Shaping a nanobody against an acyl-CoA thioesterase

A protein surface that mixes charged groups with aromatic and aliphatic side chains poses a double problem. A binder must cover the greasy parts while supplying a partner for each polar group it cuts off from water. Here the surface belongs to an acyl-CoA thioesterase from Campylobacterota, and the binder is a 120-residue nanobody. All structures and effects on binding are computed, with each outcome judged from a predicted interface and none measured.

Target sequence: MKIYKYQFKVQSGDIDFNGHVNNVTYLEWMIDAATKHSASVGYGYEKCLELGGTWVAKSHAIEYKKPAFENDKLQMKTWIKDIGKLMSTRRYELTRPSDGALICEGKTEWVFVDSKKMRPMKIPQEIIEGFENY

Starting nanobody: QVQLQESGGGLVQAGGSLRLSCAASGSTSRIRIMGWYRQAPGKQRELLASITRSGVTDYADSVKDRFTISRDNAKNTVYLQINSLKPEDTAVYYCNSLDYNPLRPGPSYWGQGTQVTVSS

Predicted complex (target, then binder):
Amino acid sequence: MKIYKYQFKVQSGDIDFNGHVNNVTYLEWMIDAATKHSASVGYGYEKCLELGGTWVAKSHAIEYKKPAFENDKLQMKTWIKDIGKLMSTRRYELTRPSDGALICEGKTEWVFVDSKKMRPMKIPQEIIEGFENY
Amino acid sequence: QVQLQESGGGLVQAGGSLRLSCAASGSTSRIRIMGWYRQAPGKQRELLASITRSGVTDYADSVKDRFTISRDNAKNTVYLQINSLKPEDTAVYYCNSLDYNPLRPGPSYWGQGTQVTVSS
Repeated sequence: MKIYKYQFKVQSGDIDFNGHVNNVTYLEWMIDAATKHSASVGYGYEKCLELGGTWVAKSHAIEYKKPAFENDKLQMKTWIKDIGKLMSTRRYELTRPSDGALICEGKTEWVFVDSKKMRPMKIPQEIIEGFENY
Repeated sequence: QVQLQESGGGLVQAGGSLRLSCAASGSTSRIRIMGWYRQAPGKQRELLASITRSGVTDYADSVKDRFTISRDNAKNTVYLQINSLKPEDTAVYYCNSLDYNPLRPGPSYWGQGTQVTVSS
């Protein structure tokens, strides 16, 4: 699967009282990455609603490898590991290019649901093709 | 809930510039991604630019070299600088915010829009 990637800088608002990036912030960055990647292939939140559905996270997993600090420049990489009929597995890698450090790894299990009934529904084929062809 | 108020639209001659502003109020701490859309008469609404809380931007190819999105998190305000305007840029411009929590993206909030009219 194609890797979606971008860089950003850690801001002061991302730092907790311990002087490191707050653990919850990594989850927020993962959700941003998933959102940006989906939009980049043409199937962001609004488009999915037009198709009758929306994504819901079944689970997130994060492994913290090394701390990140204010003003660090980080690189997010995200990709679809697997995509089935109702679910997709998304992976994330967050690195610091200045020293090559692996900061964290993440995984989300996404379920596609009917936006009105909030029950699982089949992922529209055009969404699958959007991620496969990008 | 989040309320969005756009401003800065108006009539401008081709080649001119405008700076659009969108102020967010209400439950703004949950806003992660904000964006600008436009809708011309008889056309579908199109995404022009988006920006994350961390400042990561994306642009539609059609406006990439002319439009600049920026964000002031302290003021809960997003801006769109629109340069080298063409009559084709005539549209209502909408601000959007996409909230989310760890379980799901959304909901989406929209402003009322601001008219940009570009005369030839």

Residues are numbered sequentially along each chain, without an antibody numbering scheme. Substitutions are always in the nanobody, and each variant is compared with the reference, the best design so far.

At the start, Arg32 in CDR1 and Arg53 in CDR2 pair with acidic target residues, while CDR2 Asp58 pairs with the target's Lys36. CDR3 lies across helix and strand, with its Tyr100 against the target's Ile31 and Asp32.

Swap in T52K+D58E+R104V+G106V and the nanobody ends up a weaker predicted binder. In CDR2, position 52 trades contact with the target's Lys36 for a salt bridge to its Asp32, and Glu58 keeps the bridge to Lys36. In CDR3, Val104 loses the arginine's contact with target Val56, and position 106 still only grazes target Tyr45. The pose shifts, bringing CDR2 against the target's Gln11 and Gly13 but parting Arg32 and Arg53 from its Glu28. The new ion pair apparently does not repay that disruption.

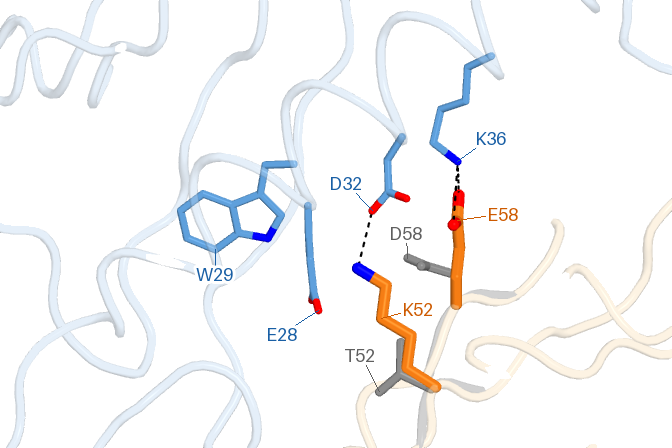
T52K and D58E near target Glu28, Trp29, Asp32 and Lys36, with the old binder laid onto the new pose (old side chains gray, new ones orange, target residues blue). Dashes in these pictures mark polar contacts in a single prediction; the text follows the consensus of the predictions, so the two can differ.

A quick pass on T57P+L98V+R104L suggests that it hurts predicted binding. CDR2 position 57 remains marginal to the interface. In CDR3, Leu104 preserves contact with target Val56 and Pro105 gains one with target Trp55, but Val98 no longer rests on target Tyr45. Valine is a carbon shorter than leucine, so lost reach is a plausible cause.

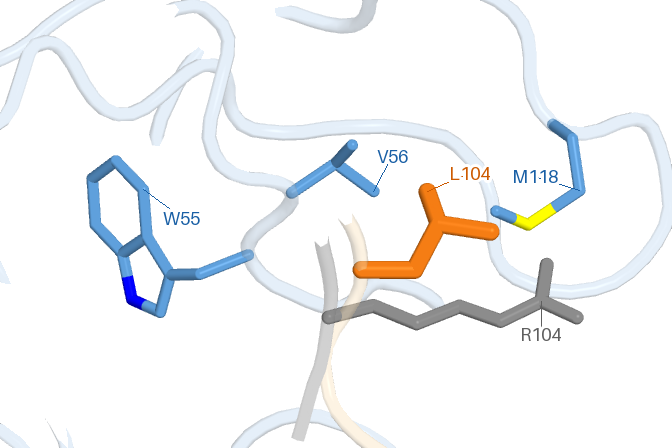
R104L with target Trp55, Val56 and Met118.

The I33Y+D58G change seems to hurt predicted binding badly, and the complex can no longer be modelled with confidence. In the reference, CDR1 Ile33 sits against the target's helical Thr35, where a tyrosine ring may be too large. Glycine at 58 also removes the charge that pairs with target Lys36. Either could be responsible.

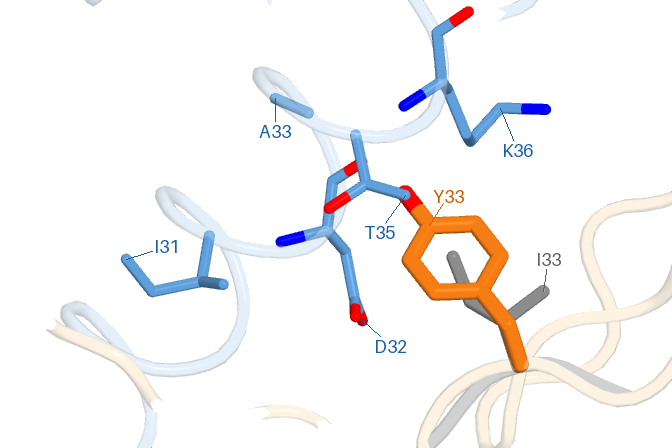
I33Y, laid onto the earlier design's pose, with target Ile31, Asp32, Thr35 and Lys36.

With Y100R+P107G included, the binder is expected to fall far below the reference, again without a reliable pose. Tyr100 had covered target Ile31 and hydrogen-bonded to target Asp32. Arginine could in principle pair with the acid, but is a poor substitute for a ring against isoleucine. Glycine at the peripheral position 107 may also loosen CDR3.

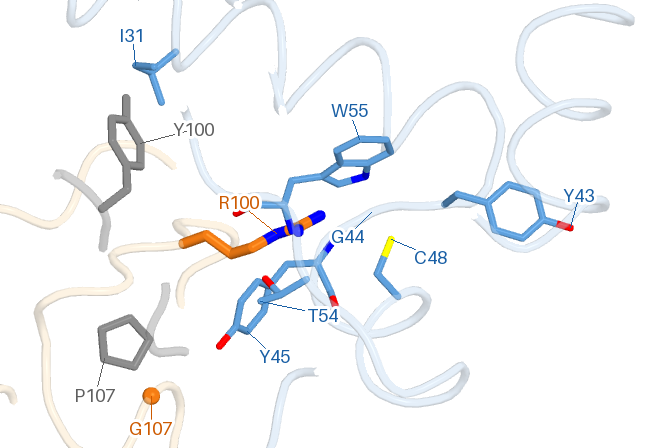
Y100R and P107G, laid onto the earlier design's pose, with target Ile31, Tyr43, Tyr45 and Trp55.

Swapping in T52S+S54R+N96T+S108T yields a much weaker predicted binder with no dependable placement. In CDR2, Thr52 loses a methyl group beside target Lys36, and a long cation replaces the small Ser54 against target Phe8. In CDR3, Asn96 had hardly met the target, but Ser108 had touched its Tyr45 and hydrogen-bonded to its Glu46. Crowding at 54 is one possible explanation.

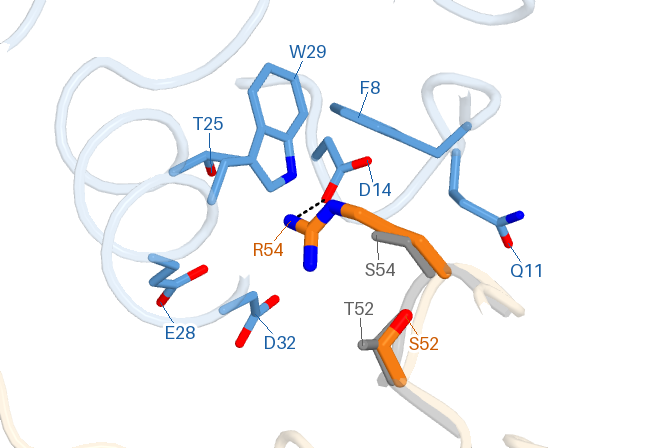
S54R and T52S with target Phe8, Gln11, Asp14, Glu28, Trp29 and Asp32.

At first look, R32H+T57N+G106A+S108D is very damaging to predicted binding, and its pose is uncertain. Positions 57 and 106 had little contact to lose. Histidine, however, is short and mostly neutral, so it is unlikely to replace the salt bridge from Arg32 to target Glu28. Asp108 puts a negative charge where serine had bonded to target Glu46, inviting repulsion.

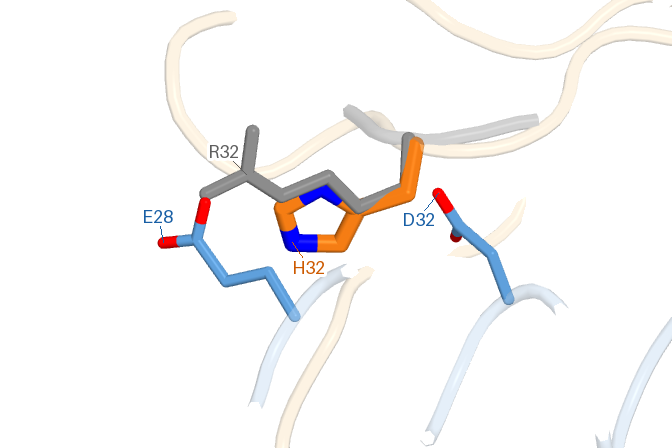
R32H, laid onto the earlier design's pose, with target Glu28 and Asp32.

The I33Q+Y100M+P105F change appears to weaken modelled binding severely, leaving no trustworthy complex. Glutamine makes the contact with target Thr35 polar, and methionine lacks the hydroxyl that tyrosine can offer target Asp32. Phenylalanine replaces a compact, rigid proline that had lain against the target's Trp110. With three contacts disturbed together, the cost cannot be apportioned.

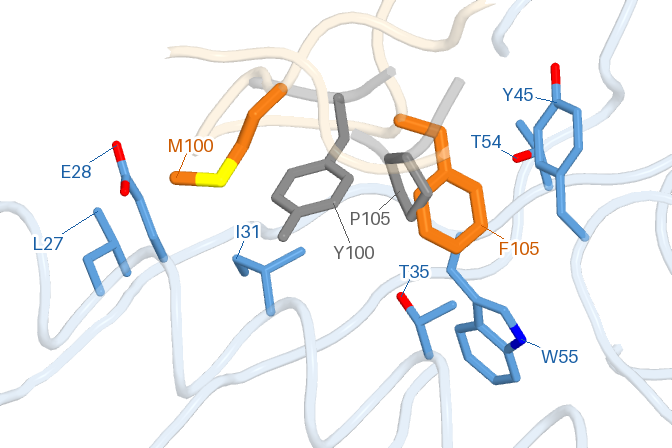
P105F and Y100M with target Leu27, Ile31, Thr35, Tyr45 and Trp55.

As long as L103W+P107S is included, the binder is predicted to underperform the reference. Leu103 had made a backbone-to-backbone hydrogen bond with target Ala57, whereas tryptophan only brushes that strand, and Ser107 stays peripheral. Pro102 loses its backbone bond to target His60, although Pro105 gains contact with target Val56 and Gly106 bonds to target Tyr45. CDR3 seems to resettle without putting the larger ring to use.

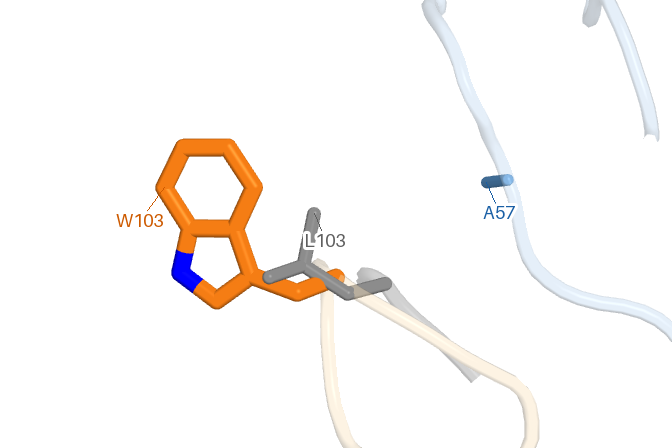
L103W with target Ala57.

Swap in R53Y+S54N+G106P+P107E and the result is a far stronger predicted binder, which becomes the reference. Tyr53 gives up salt bridges to the target's Asp14 and Glu28 and lies against its Gln11. Asn54 keeps contact with target Phe8, adds Gln11, and hydrogen-bonds to Asp14, Trp29 and the backbone of Lys9. An amide both donates and accepts hydrogen bonds, which probably suits this polar patch.

In CDR3, Pro106 now rests on target Tyr45 and bonds to it through the backbone, while Glu107 remains marginal. Pro102 gains target Ile31, but the loop loses its links to the target's Ala57, His60 and Trp110, so these appear dispensable. The Asn54 network is an attractive explanation for the gain, though it is not tested alone.

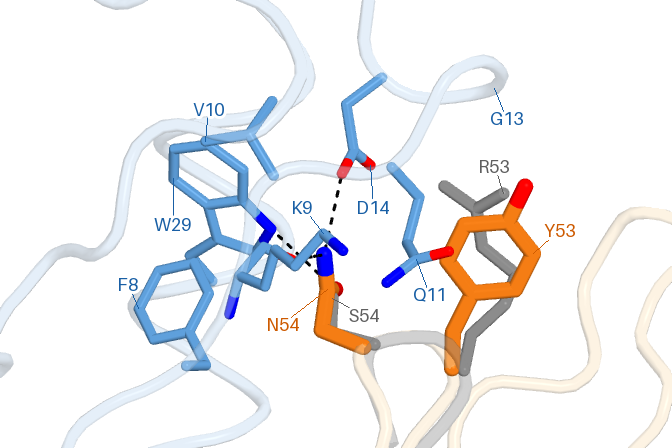
S54N and R53Y with target Phe8, Lys9, Gln11, Asp14 and Trp29.

A quick pass on T28I+P102L+P106Y suggests that it helps predicted binding, and this variant takes over as the reference. CDR1 position 28 has no lasting target contact with either residue, and Leu102 touches the target's Leu27 and Ile31 just as proline did. Tyr106 gives up the backbone bond to target Tyr45 but stays against it, and also reaches target Thr35 with both packing and a hydrogen bond. A ring with a polar tip plausibly suits that pair. Elsewhere, Arg30 gains contact with target Gly13, and Tyr100 bonds to the backbone of target Glu28.

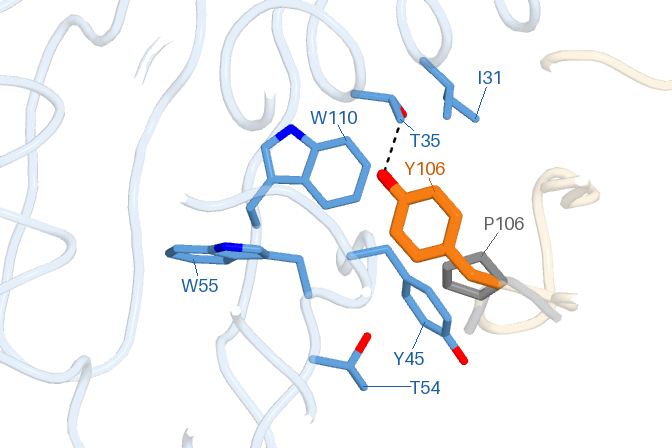
P106Y with target Ile31, Thr35, Tyr45 and Trp55.

The Y100W+S108F change seems to hurt predicted binding. Trp100 still covers target Ile31 but loses the hydrogen bonds to the target's Glu28 and Asp32. Phe108 still touches target Tyr45 but cannot bond to Glu46, and the nanobody's framework Trp110 also loses that glutamate. Extra aromatic bulk appears to be poor compensation for lost polar partners.

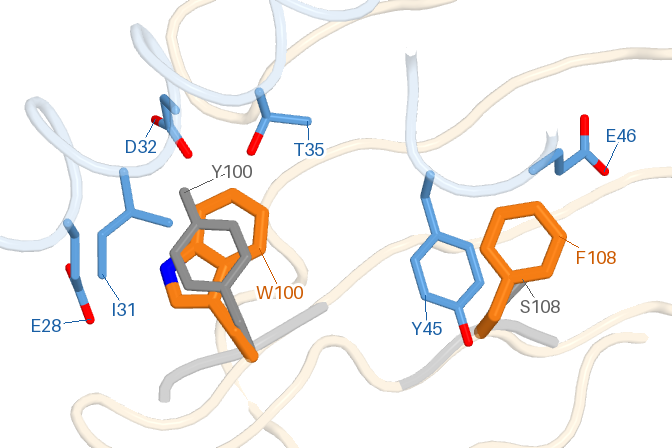
Y100W and S108F with target Glu28, Ile31, Asp32, Thr35, Tyr45 and Glu46.

With R30K+R32N+Y100W+P105Y in place, the binder is expected to trail the reference by a wide margin. In the reference, Arg30 bridges to the target's Asp14 and Glu28, and Arg32 to its Glu28 and Asp32. Neither replacement keeps these bridges, even though lysine retains the charge. Trp100 again loses the tyrosine's hydrogen bonds, now touching the target's Ile31, Ala57 and Trp110, while Tyr105 gives up the proline's contact with target Met118. CDR3 gains backbone bonds to target Ala57 and His60, but they seem unable to make up for leaving the acidic patch.

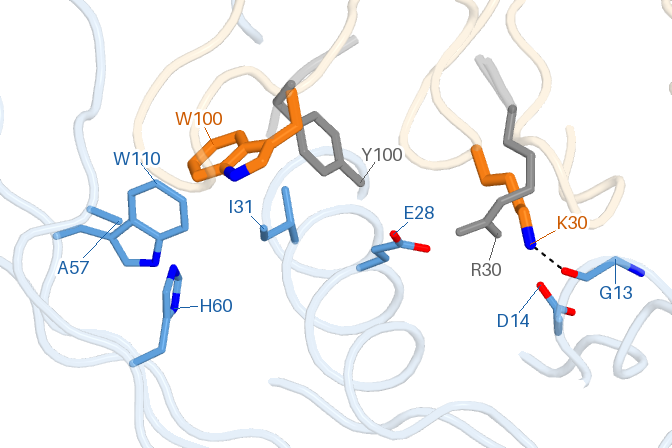
Y100W and R30K with target Asp14, Glu28, Ile31, Ala57, His60 and Trp110.

Swapping in T57N+L98Y+Y100H gives a weaker predicted binder. Asn57 makes no persistent contact, and Tyr98 meets target Tyr45 as leucine did. His100 keeps contact with target Ile31 and a hydrogen bond to Asp32, but loses the bonds to the backbone of that helix. The smaller ring may fit less completely, though the contacts only partly explain the decline.

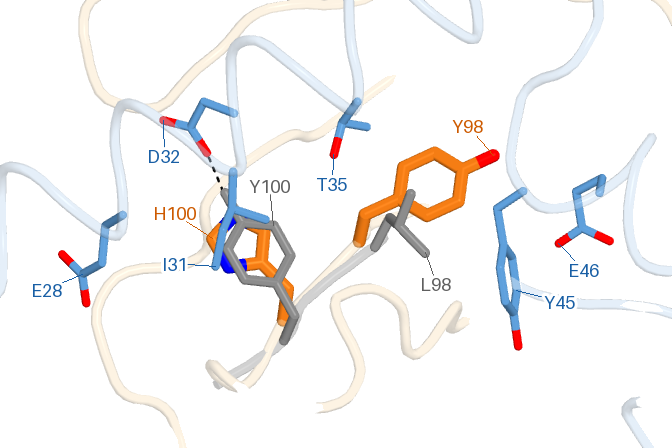
Y100H and L98Y with target Glu28, Ile31, Asp32, Tyr45 and Glu46.

On a quick pass, R30G+N54S+P105A+Y106P sharply reduces predicted binding and leaves the pose unresolved. Glycine removes the Arg30 salt bridges, serine lacks the amide behind the Asn54 network, and alanine trims the side chain beside target Met118. Proline gives up the group with which Tyr106 reached target Thr35. Ser54 and Pro106 each appear in an earlier reference, so the collapse may reflect Gly30 or the accumulated losses.

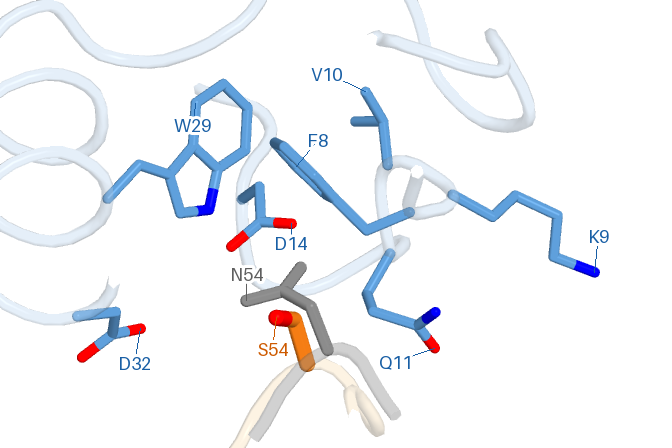
N54S with target Phe8, Lys9, Gln11, Asp14 and Trp29.

The L102P+L103F change seems to help predicted binding, and it is carried forward. The restored Pro102 touches target Leu27 but not Ile31, and position 103 has no stable contact as either leucine or phenylalanine. Tyr100 even loses its bond to the backbone of target Glu28. The contacts do not explain this gain, though proline might stiffen CDR3 in a useful shape.

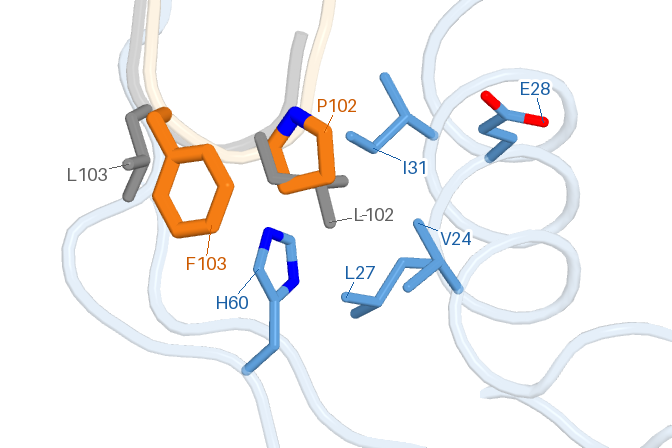
L102P and L103F with target Val24, Leu27, Glu28, Ile31 and His60.

As long as L98K+Y100K is included, the binder is predicted to fall well short of the reference. Lys98 scarcely reaches target Tyr45. Lys100 abandons the target's Ile31 and Asp32 for a salt bridge with its Glu28. Despite some new contacts nearby, Arg32 loses its own bridge to Glu28, Arg30 loses target Asp14, and Thr52 leaves target Lys36. The added cation seems to compete for an acid that already has partners.

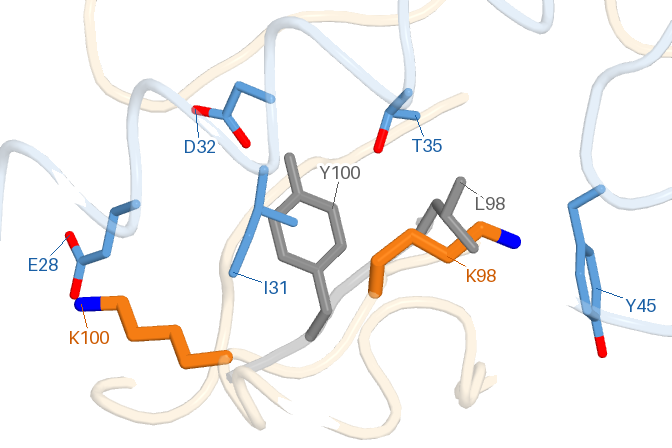
Y100K and L98K with target Glu28, Ile31, Asp32, Thr35 and Tyr45.

The best design overall is the reference established by L102P+L103F. It differs from the start by T28I+R53Y+S54N+L103F+G106Y+P107E, has a confidently modelled interface, and is predicted to bind far better than the starting nanobody.

Final nanobody: QVQLQESGGGLVQAGGSLRLSCAASGSISRIRIMGWYRQAPGKQRELLASITYNGVTDYADSVKDRFTISRDNAKNTVYLQINSLKPEDTAVYYCNSLDYNPFRPYESYWGQGTQVTVSS

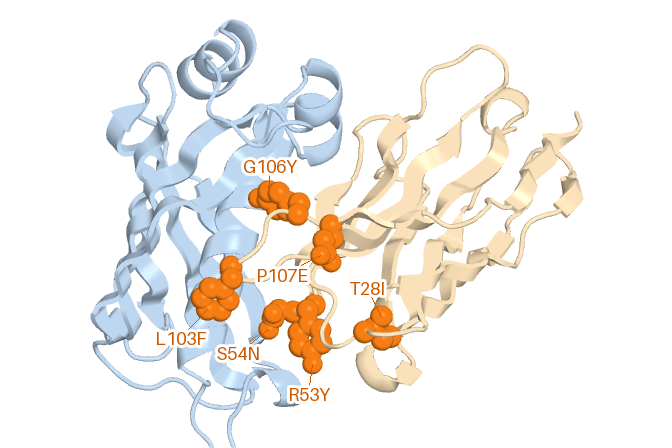
The final complex, with the target pale blue, the binder pale orange and side chains that differ from the start as orange spheres.

Because substitutions come in groups, the preference at any single position remains an inference. The predictions favor arginines at nanobody positions 30 and 32 to engage the target's Asp14, Glu28 and Asp32. In CDR2, they favor Tyr53 against target Gln11, a compact amide at 54 bonding to the target's Asp14, Trp29 and Lys9 backbone, and Thr52, Val56 and Asp58 around its Lys36. In CDR3, they favor tyrosines at 100 and 106, each combining a ring for packing with a hydroxyl for bonding, on target Ile31 and Asp32 and on target Thr35 and Tyr45, respectively. Ile33, Leu98 and Pro102 supply moderate nonpolar bulk, and the small Ser108 bonds to target Glu46.

The predictions disfavor combinations that strip away the CDR1 arginines, replace Tyr100, shorten or charge Leu98, or put an acid or a bulky ring at 108. On this surface, they favor side chains that pack and hydrogen-bond at once over added charge or size alone.